# Reshaping a minibinder against an Armillaria Ndc10 domain-containing protein

The target is an Ndc10 domain-containing protein from Armillaria, and the sequence used here may be just one domain of it. The binder is a 90-residue miniprotein. Every structure and binding effect described here is computed, and none is measured.

Target sequence: MLMTTEQFAWLLTVQGEYAAAKITNSVDDVFPRIVARWFARFPIEEEDNDDFFEGQPGLVDQMKRLMVEKIRGTLEAASRT

Starting binder: SLKESLKELRALKKIGRKIIRDLSKALDKVLNDKSLSKKERKATLAKIDALFIAMMRYMDKIRAVKARIRRQIAAMGGGSPEEVEALLNA

The two are predicted to dock like this:
């Protein structure tokens, strides 16, 4: 799943918050809040009338789990620079 | 024609269902298979990206054909909403 330019730009706006959390050892508290804000802005939702999800009920959760890994990796990479 | 549009819809749905099954399988592999090498993981992630793009493309195609079928049925004097949805979901 590729991130859009808008998605990357949004992650840059929270990168300072993430970096501060690493310094204060509060990533476990801060990162879930960043993730919640991400999905509020960039939702992954099932379509009620869309046949794509009929045979694969866990697909949205799988996509969300992978996106969380990509968000963490992006914020970690930005922290190393 | 309506007949041709329904045939197109069924064909698109067949392809879409295969894409969804393959995507779910690849996601399961990346998320749960602890035996993946670094190279295998990278290849599987690339496959997920391609399948996701294909999924979105076919979602759009199916929605467009469904919209066309709804217009065709309305132009013919319409069926009940229940009959139309049954036809689109067959």
């Amino acid at each position: 799943m590729l991130m859009t330019t808008e998605q990357f730009a949004w992650l840059l706006t929270v990168q300072g918050e993430y970096a501060a959390a690493k310094i204060t050892n509060s990533v476990d508290d801060v990162f879930p809040r960043i993730v919640a804000r991400w999905f509020a802005r960039f939702p992954i939702e099932e379509e009620d009338n869309d046949d794509f999800f009929e045979g694969q009920p866990g697909l949205v959760d799988q996509m969300k789990r992978l996106m969380v890994e990509k968000i963490r990796g992006t914020l970690e990479a930005a922290s190393r620079t | 024609s309506l007949k041709e549009s329904l045939k197109e819809l069924r064909a698109l749905k067949k392809i879409g269902r295969k894409i969804i099954r393959d995507l779910s399988k690849a996601l399961d592999k990346v998320l749960n298979d602890k035996s993946l090498s670094k190279k295998e993981r990278k290849a599987t992630l690339a496959k997920i990206d391609a399948l996701f793009i294909a999924m979105m493309r076919y979602m759009d195609k199916i929605r467009a054909v469904k919209a066309r079928i709804r217009r065709q049925i309305a132009a013919m004097g319409g069926g009940s909403p229940e009959e139309v949805e049954a036809l689109l979901n067959a």

The starting design meets the target with two helices. On the first, I20, L23, L27 and L31 lie along the target's Q56, L59, Q62, R65 and L66, while S24 and N32 add hydrogen bonds. On the second, L45 and I48 touch the target's L66, and D49 and F52 meet its N-terminus. Further along, the binder's M55, Y58, M59 and I62 gather around the target's own F52, which sits in a loop. Salt bridges run from the binder's K13, R41 and R63 to the target's D51, E69 and E47, respectively.

Each mutant is made from the best design so far and compared with it.

## L to F at position 31

This substitution is predicted to impair binding severely. The binder's L31, on the first helix, rests against the target's Q62, R65 and L66. With phenylalanine there, the model finds no reliable way to dock the binder, perhaps because the rigid ring does not fit the leucine's space. L31 stays.

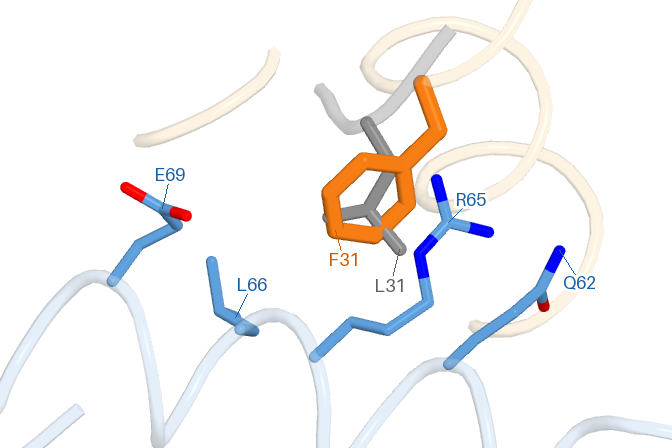
L to F at position 31 near the target's Q62, R65, L66 and E69, with the old side chain gray, the new one orange and target residues blue. The close-ups each come from a single predicted structure, whose polar contacts are dashed; the text counts only contacts that most of the models share.

## I to V at position 20 and I to A at position 53

Together, these substitutions are expected to enhance affinity. V20 touches the target's F52, Q56 and L59 just as the isoleucine does, and position 53, on the second helix, has no lasting contact either way. The contacts do not explain the gain, and neither change can be credited alone. This mutant becomes the best design so far.

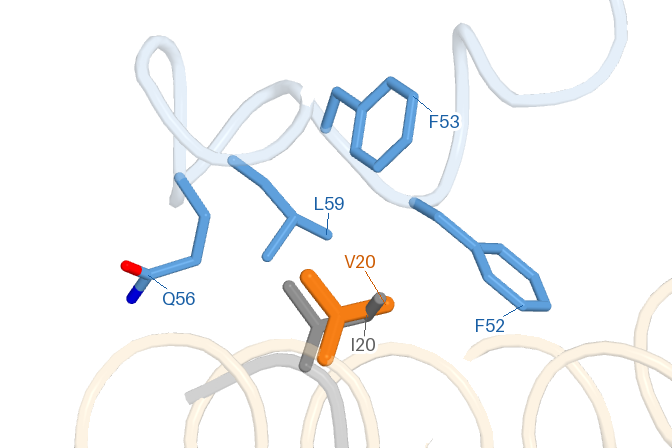
I to V at position 20, with the target's F52, F53, Q56 and L59.

## F to H at position 52

Histidine here is predicted to improve binding. The binder's F52 lies against the target's M1 and M63, while H52 keeps only M1. Losing a contact is no obvious route to a gain, but a smaller, more polar ring may suit a spot beside the target's N-terminus. H52 is carried forward.

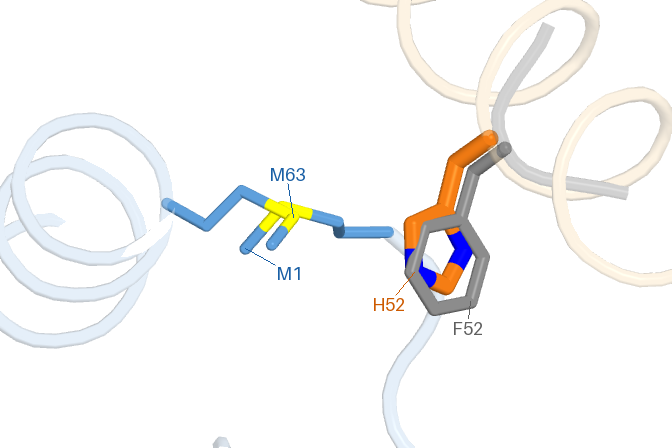
F to H at position 52, with the target's M1 and M63.

## L to I at position 31

The isoleucine mutant is less likely to bind, by the model. It still touches the target's Q62 and R65 but lets go of L66, and the binder's neighboring N32 loses its hydrogen bond to R65. Isoleucine branches closer to the backbone than leucine, so shape appears to matter even at equal size. The leucine is retained.

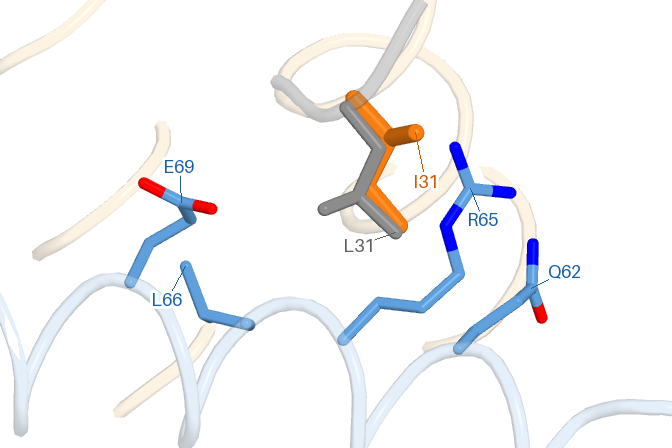
L to I at position 31, with the target's Q62, R65, L66 and E69.

## D to N at position 49 and Y to F at position 58

This pair is predicted to be harmless, with no clear benefit. Like the aspartate, N49 hydrogen-bonds to the backbone of the target's M1 and touches L2, so the negative charge seems dispensable. F58 reaches the target's F52, which Y58 by now no longer holds steadily. Salt bridges also appear from the binder's R63 and K66 to the target's E45 and D51. The extra contacts bring no net gain, and neither substitution is kept.

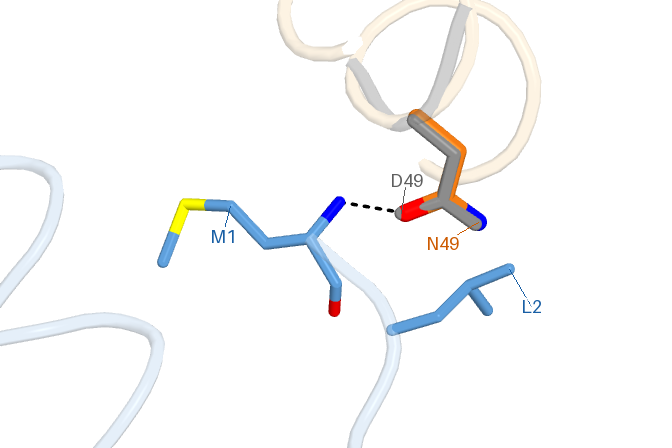
D to N at position 49, with the target's M1 and L2.

## R to Q at position 21

Affinity is expected to stay about the same. The binder's R21 only grazes the target's Q56, and glutamine settles against it more fully. Trading a charge for that contact seems to matter little at the interface's edge, and R21 remains.

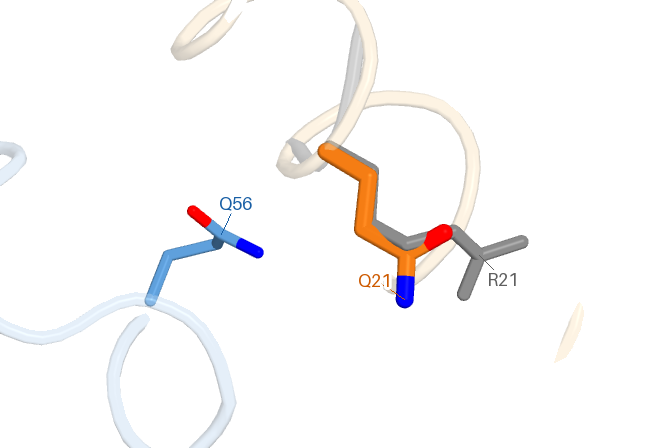
R to Q at position 21, with the target's Q56.

## V to L at position 20 and S to A at position 24

The model predicts little change in binding for this mutant. V20 currently touches the target's F52 and Q56, whereas L20 reaches F52, F53 and L59. Without the serine hydroxyl, A24 loses the side-chain hydrogen bonds to the target's Q56 and Q62, though the backbone-mediated bond to Q62 survives. The binder's M55 also leaves the target's F52. Gains and losses may cancel, and the pair is set aside.

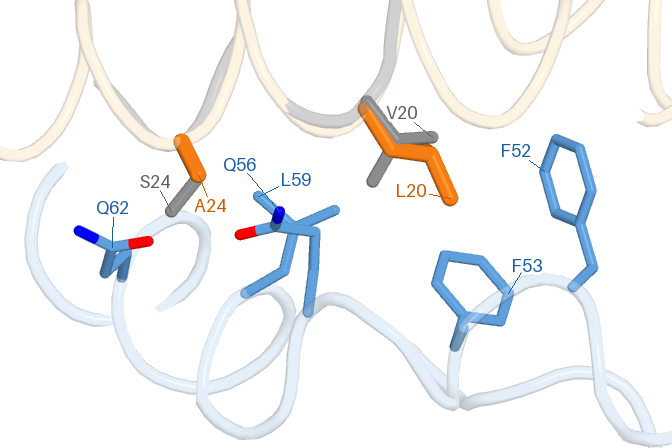
V to L at position 20 and S to A at position 24, with the target's F52, F53, Q56, L59 and Q62.

## R to K at position 41

Lysine is predicted to be harmless. The binder's R41 forms a salt bridge with the target's E69, while K41 makes no lasting contact. The bridge apparently contributes little, as is common for charge pairs exposed to water. With nothing gained, R41 stays.

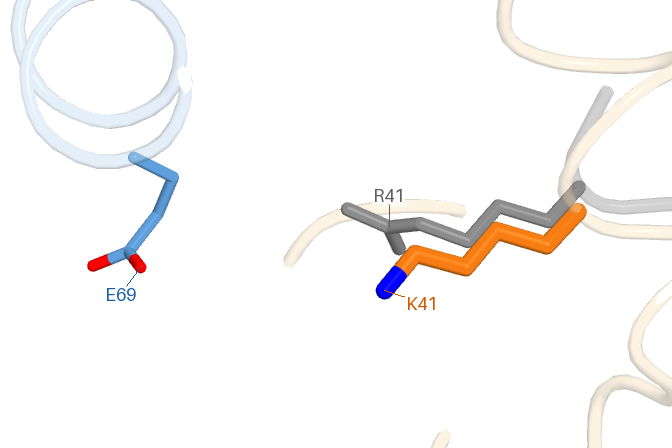
R to K at position 41, with the target's E69.

## I to R at position 48

This change is expected to reduce affinity sharply. The binder's I48 sits against the target's L66, and the arginine mutant has no dependable bound structure. A long, charged side chain is probably hard to accommodate against that leucine. The substitution is dropped.

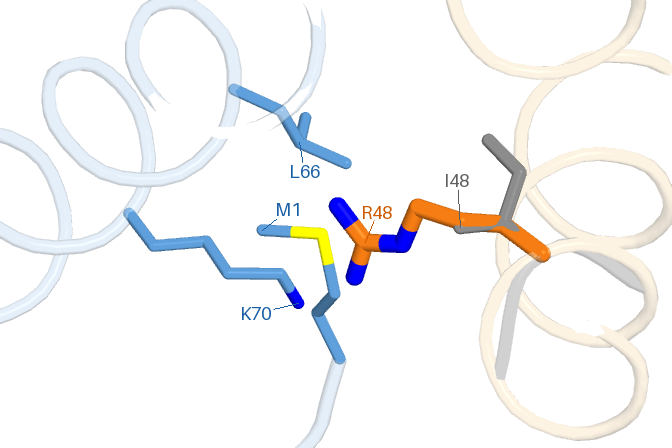
I to R at position 48, overlaid on the earlier design's pose, with the target's M1, L66 and K70.

## L to Q at position 31

Glutamine at this position is predicted to be harmful. It makes a hydrogen bond to the backbone of the target's Q62 but gives up the leucine's packing against Q62, R65 and L66. The bond from the binder's N32 to R65 disappears too. The new polar contact seems a poor replacement for a close nonpolar fit, so L31 is kept.

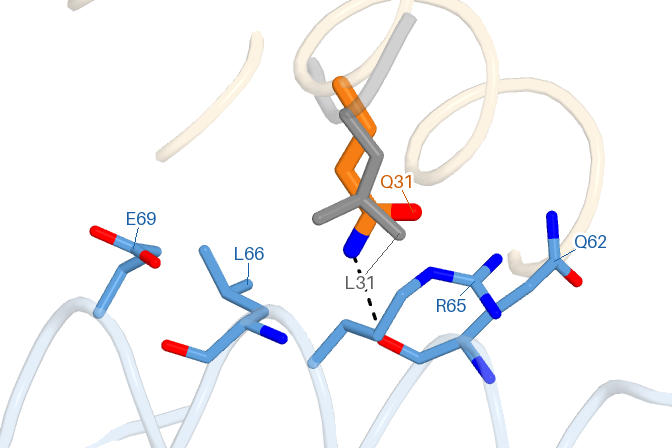
L to Q at position 31, with the target's Q62, R65, L66 and E69.

## D to V at position 49 and H to I at position 52

By the model, this mutant is far less likely to bind. V49 still touches the target's L2, but its side chain cannot hydrogen-bond to the M1 backbone. I52 loses the histidine's contact with M1 and only brushes L2 and M63. Releasing the target's first residue is a plausible cause, though the two effects cannot be separated. Neither substitution is adopted.

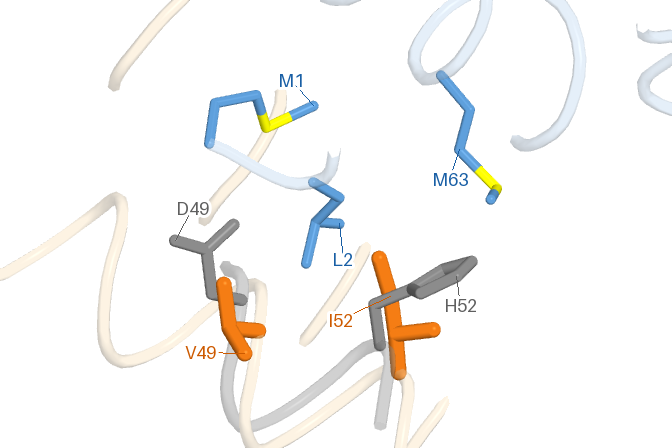
D to V at position 49 and H to I at position 52, with the target's M1, L2 and M63.

## K to P at position 13 and L to Q at position 23

A large loss of affinity is expected from this pair. By now the binder's K13 has no steady contact, while L23 rests on the target's L59. The mutant cannot be placed on the target with confidence. Proline may disrupt the first helix, glutamine may spoil a leucine-to-leucine contact, or both. The best design so far is unchanged.

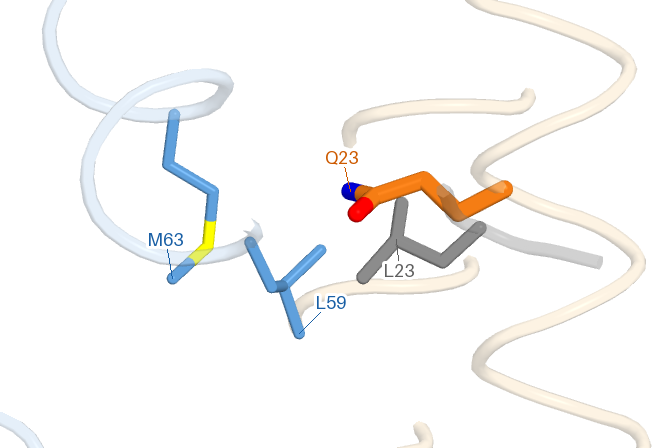
L to Q at position 23, overlaid on the earlier design's pose, with the target's L59 and M63.

## E to A at position 4 and I to T at position 15

These substitutions are predicted to leave binding much as it is. Both lie on the first helix, and neither position holds the target before or after, which probably explains the indifference. They are not carried forward.

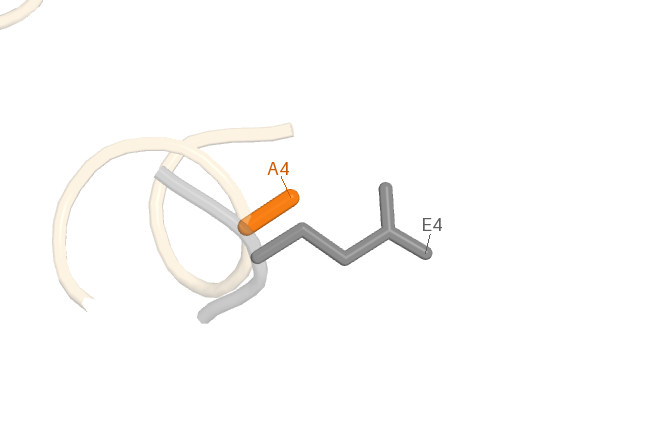
E to A at position 4, with no target residue close enough to draw.

## R to P at position 21 and I to V at position 48

This combination is predicted to be harmless. P21 loses the arginine's faint contact with the target's Q56. The shorter V48 only skims the target's M1 and L66, where isoleucine sits firmly on L66. Elsewhere, the binder's M55 gains the target's M63, and R63 pairs with the target's E45, which may compensate. Position 48 seems to accept a smaller nonpolar residue far more readily than arginine, and even a proline is tolerated at 21. Neither is kept.

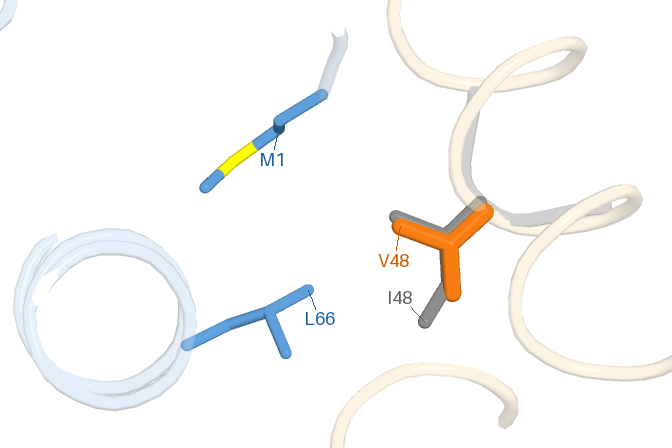
I to V at position 48, with the target's M1 and L66.

## G to A at position 16 and L to Q at position 27

The two changes are predicted to be very harmful together. The binder's G16 barely reaches the target's F52, while L27 lies against Q62 and L66. No trustworthy complex emerges for the mutant. A polar amide in the middle of the first helix's nonpolar face is the likelier culprit, but it is not tested alone. Both are discarded.

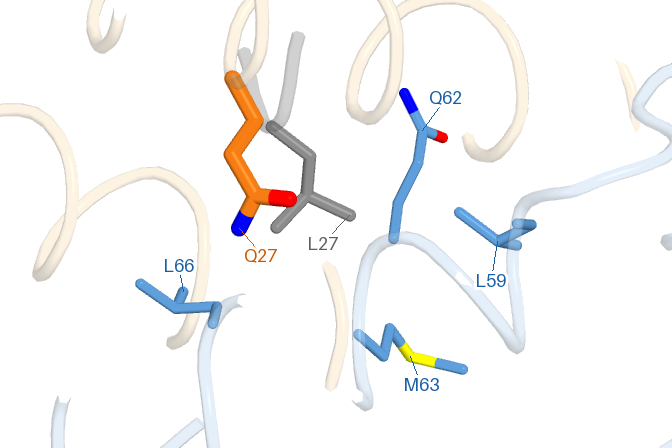
L to Q at position 27, overlaid on the earlier design's pose, with the target's L59, Q62, M63 and L66.

## L to M at position 31

Methionine is expected to reduce affinity. It touches the target's Q62, R65 and L66 just as leucine does, yet the binder's N32 loses its hydrogen bond to R65, as it also does with isoleucine and glutamine. Leucine's particular shape may hold this end of the helix where that bond can form. L31 remains in place.

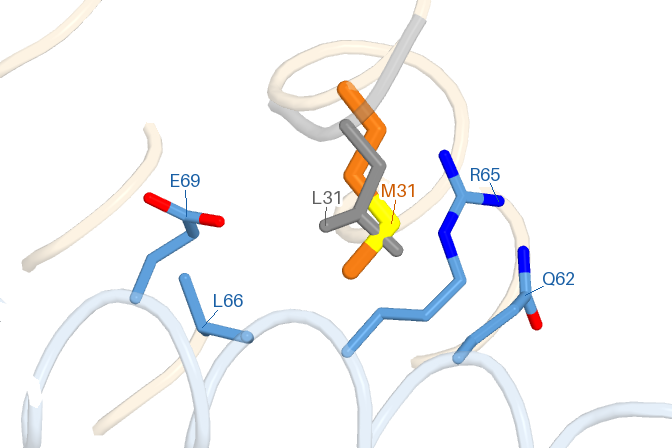
L to M at position 31, with the target's Q62, R65, L66 and E69.

## L to F at position 27 and D to I at position 28

This mutant is predicted to impair binding heavily. Beforehand, the binder's L27 contacts the target's Q62 and L66, and D28 just brushes Q62. Afterward, the model settles on no convincing arrangement. The ring may crowd the target's helix, although the loss of the aspartate could also contribute. The pair is rejected.

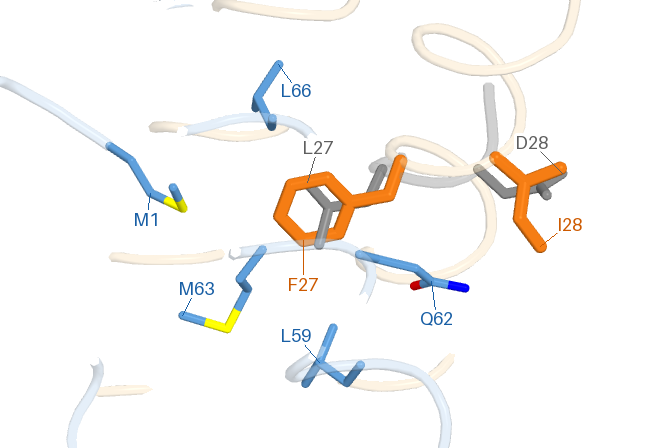
L to F at position 27 and D to I at position 28, with the target's M1, L59, Q62, M63 and L66.

## L to F at position 23 and M to V at position 55

The mutant is about as likely to bind as the best design so far, by the model. F23 keeps the leucine's contact with the target's L59 and extends to M1 and M63. V55 touches the target's F52 and F53, as the methionine does, and the binder's V20 picks up F53. There seems to be room for a ring at 23, at least alongside the smaller valine, but the pair offers no advantage and is not kept.

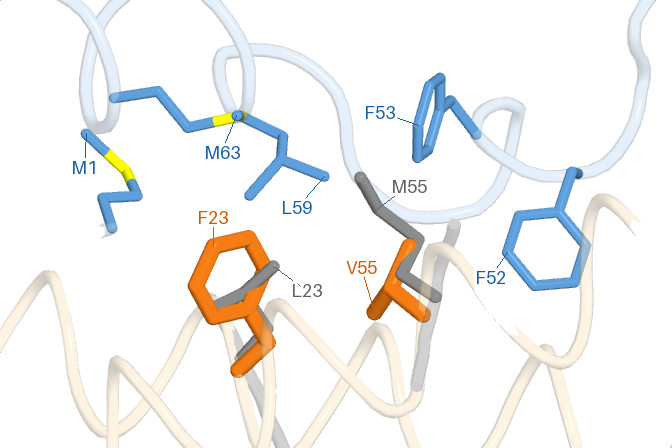
L to F at position 23 and M to V at position 55, with the target's M1, F52, F53, L59 and M63.

## G to L at position 16 and V to L at position 20

This pair is predicted to be helpful. L16 rests on the target's F52, which glycine hardly reaches. L20 touches the target's F53, Q56 and L59, where valine touches F52 and Q56. The binder's L27 gains the target's M63, and R63 gains the target's F52 as M55 lets it go.

The leucines probably cover the aromatic loop more fully, and replacing glycine may also steady the helix. L20 brings no predicted gain when paired with A24, but that mutant also lacks the serine, so neither leucine can claim the credit alone. Both are carried forward.

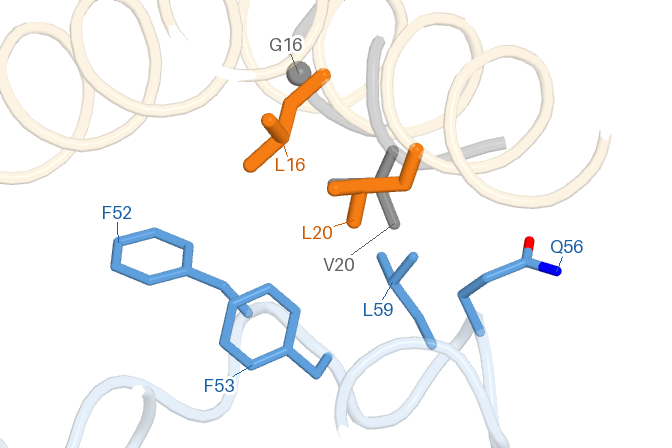
G to L at position 16 and V to L at position 20, with the target's F52, F53, Q56 and L59.

## The final design

That last mutant is the best overall. It differs from the start by G to L at position 16, I to L at position 20, F to H at position 52 and I to A at position 53. It is predicted to bind far better than the starting design, with a confidently modelled interface.

Final binder: SLKESLKELRALKKILRKILRDLSKALDKVLNDKSLSKKERKATLAKIDALHAAMMRYMDKIRAVKARIRRQIAAMGGGSPEEVEALLNA

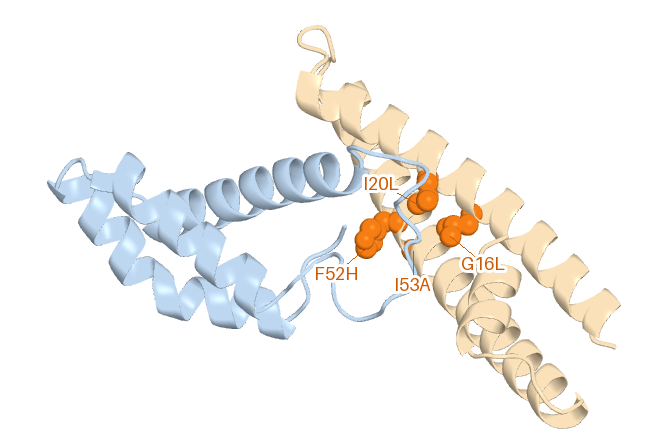
The final complex, with the target pale blue, the binder pale orange and the side chains that differ from the start as orange spheres.

## What this target wants from a binder

The predictions favor a nonpolar face along the target's helix from L59 to L66, supplied by the binder's L23, L27, L31, L45 and I48. Position 31 prefers leucine over every alternative tried, with N32 beside it bonding to the target's R65. Position 48 favors a modest nonpolar side chain, and arginine is to be avoided. Glutamine at 23, and glutamine or phenylalanine at 27, also look risky, although each is seen only alongside another substitution.

At the target's F52 and F53 loop, the model favors leucines at binder positions 16 and 20 together, with M55, M59, I62 and R63 completing the cover. At the target's N-terminus, it favors a hydrogen-bonding residue at binder position 49, either aspartate or asparagine, and histidine at 52. Making both aliphatic is strongly disfavored.

The charged rim appears more forgiving, since salt bridges come and go with little predicted effect. Extra contacts alone often bring no gain, and the predictions mainly favor side chains whose shape fits the nonpolar center while preserving the hydrogen bonds at its edges.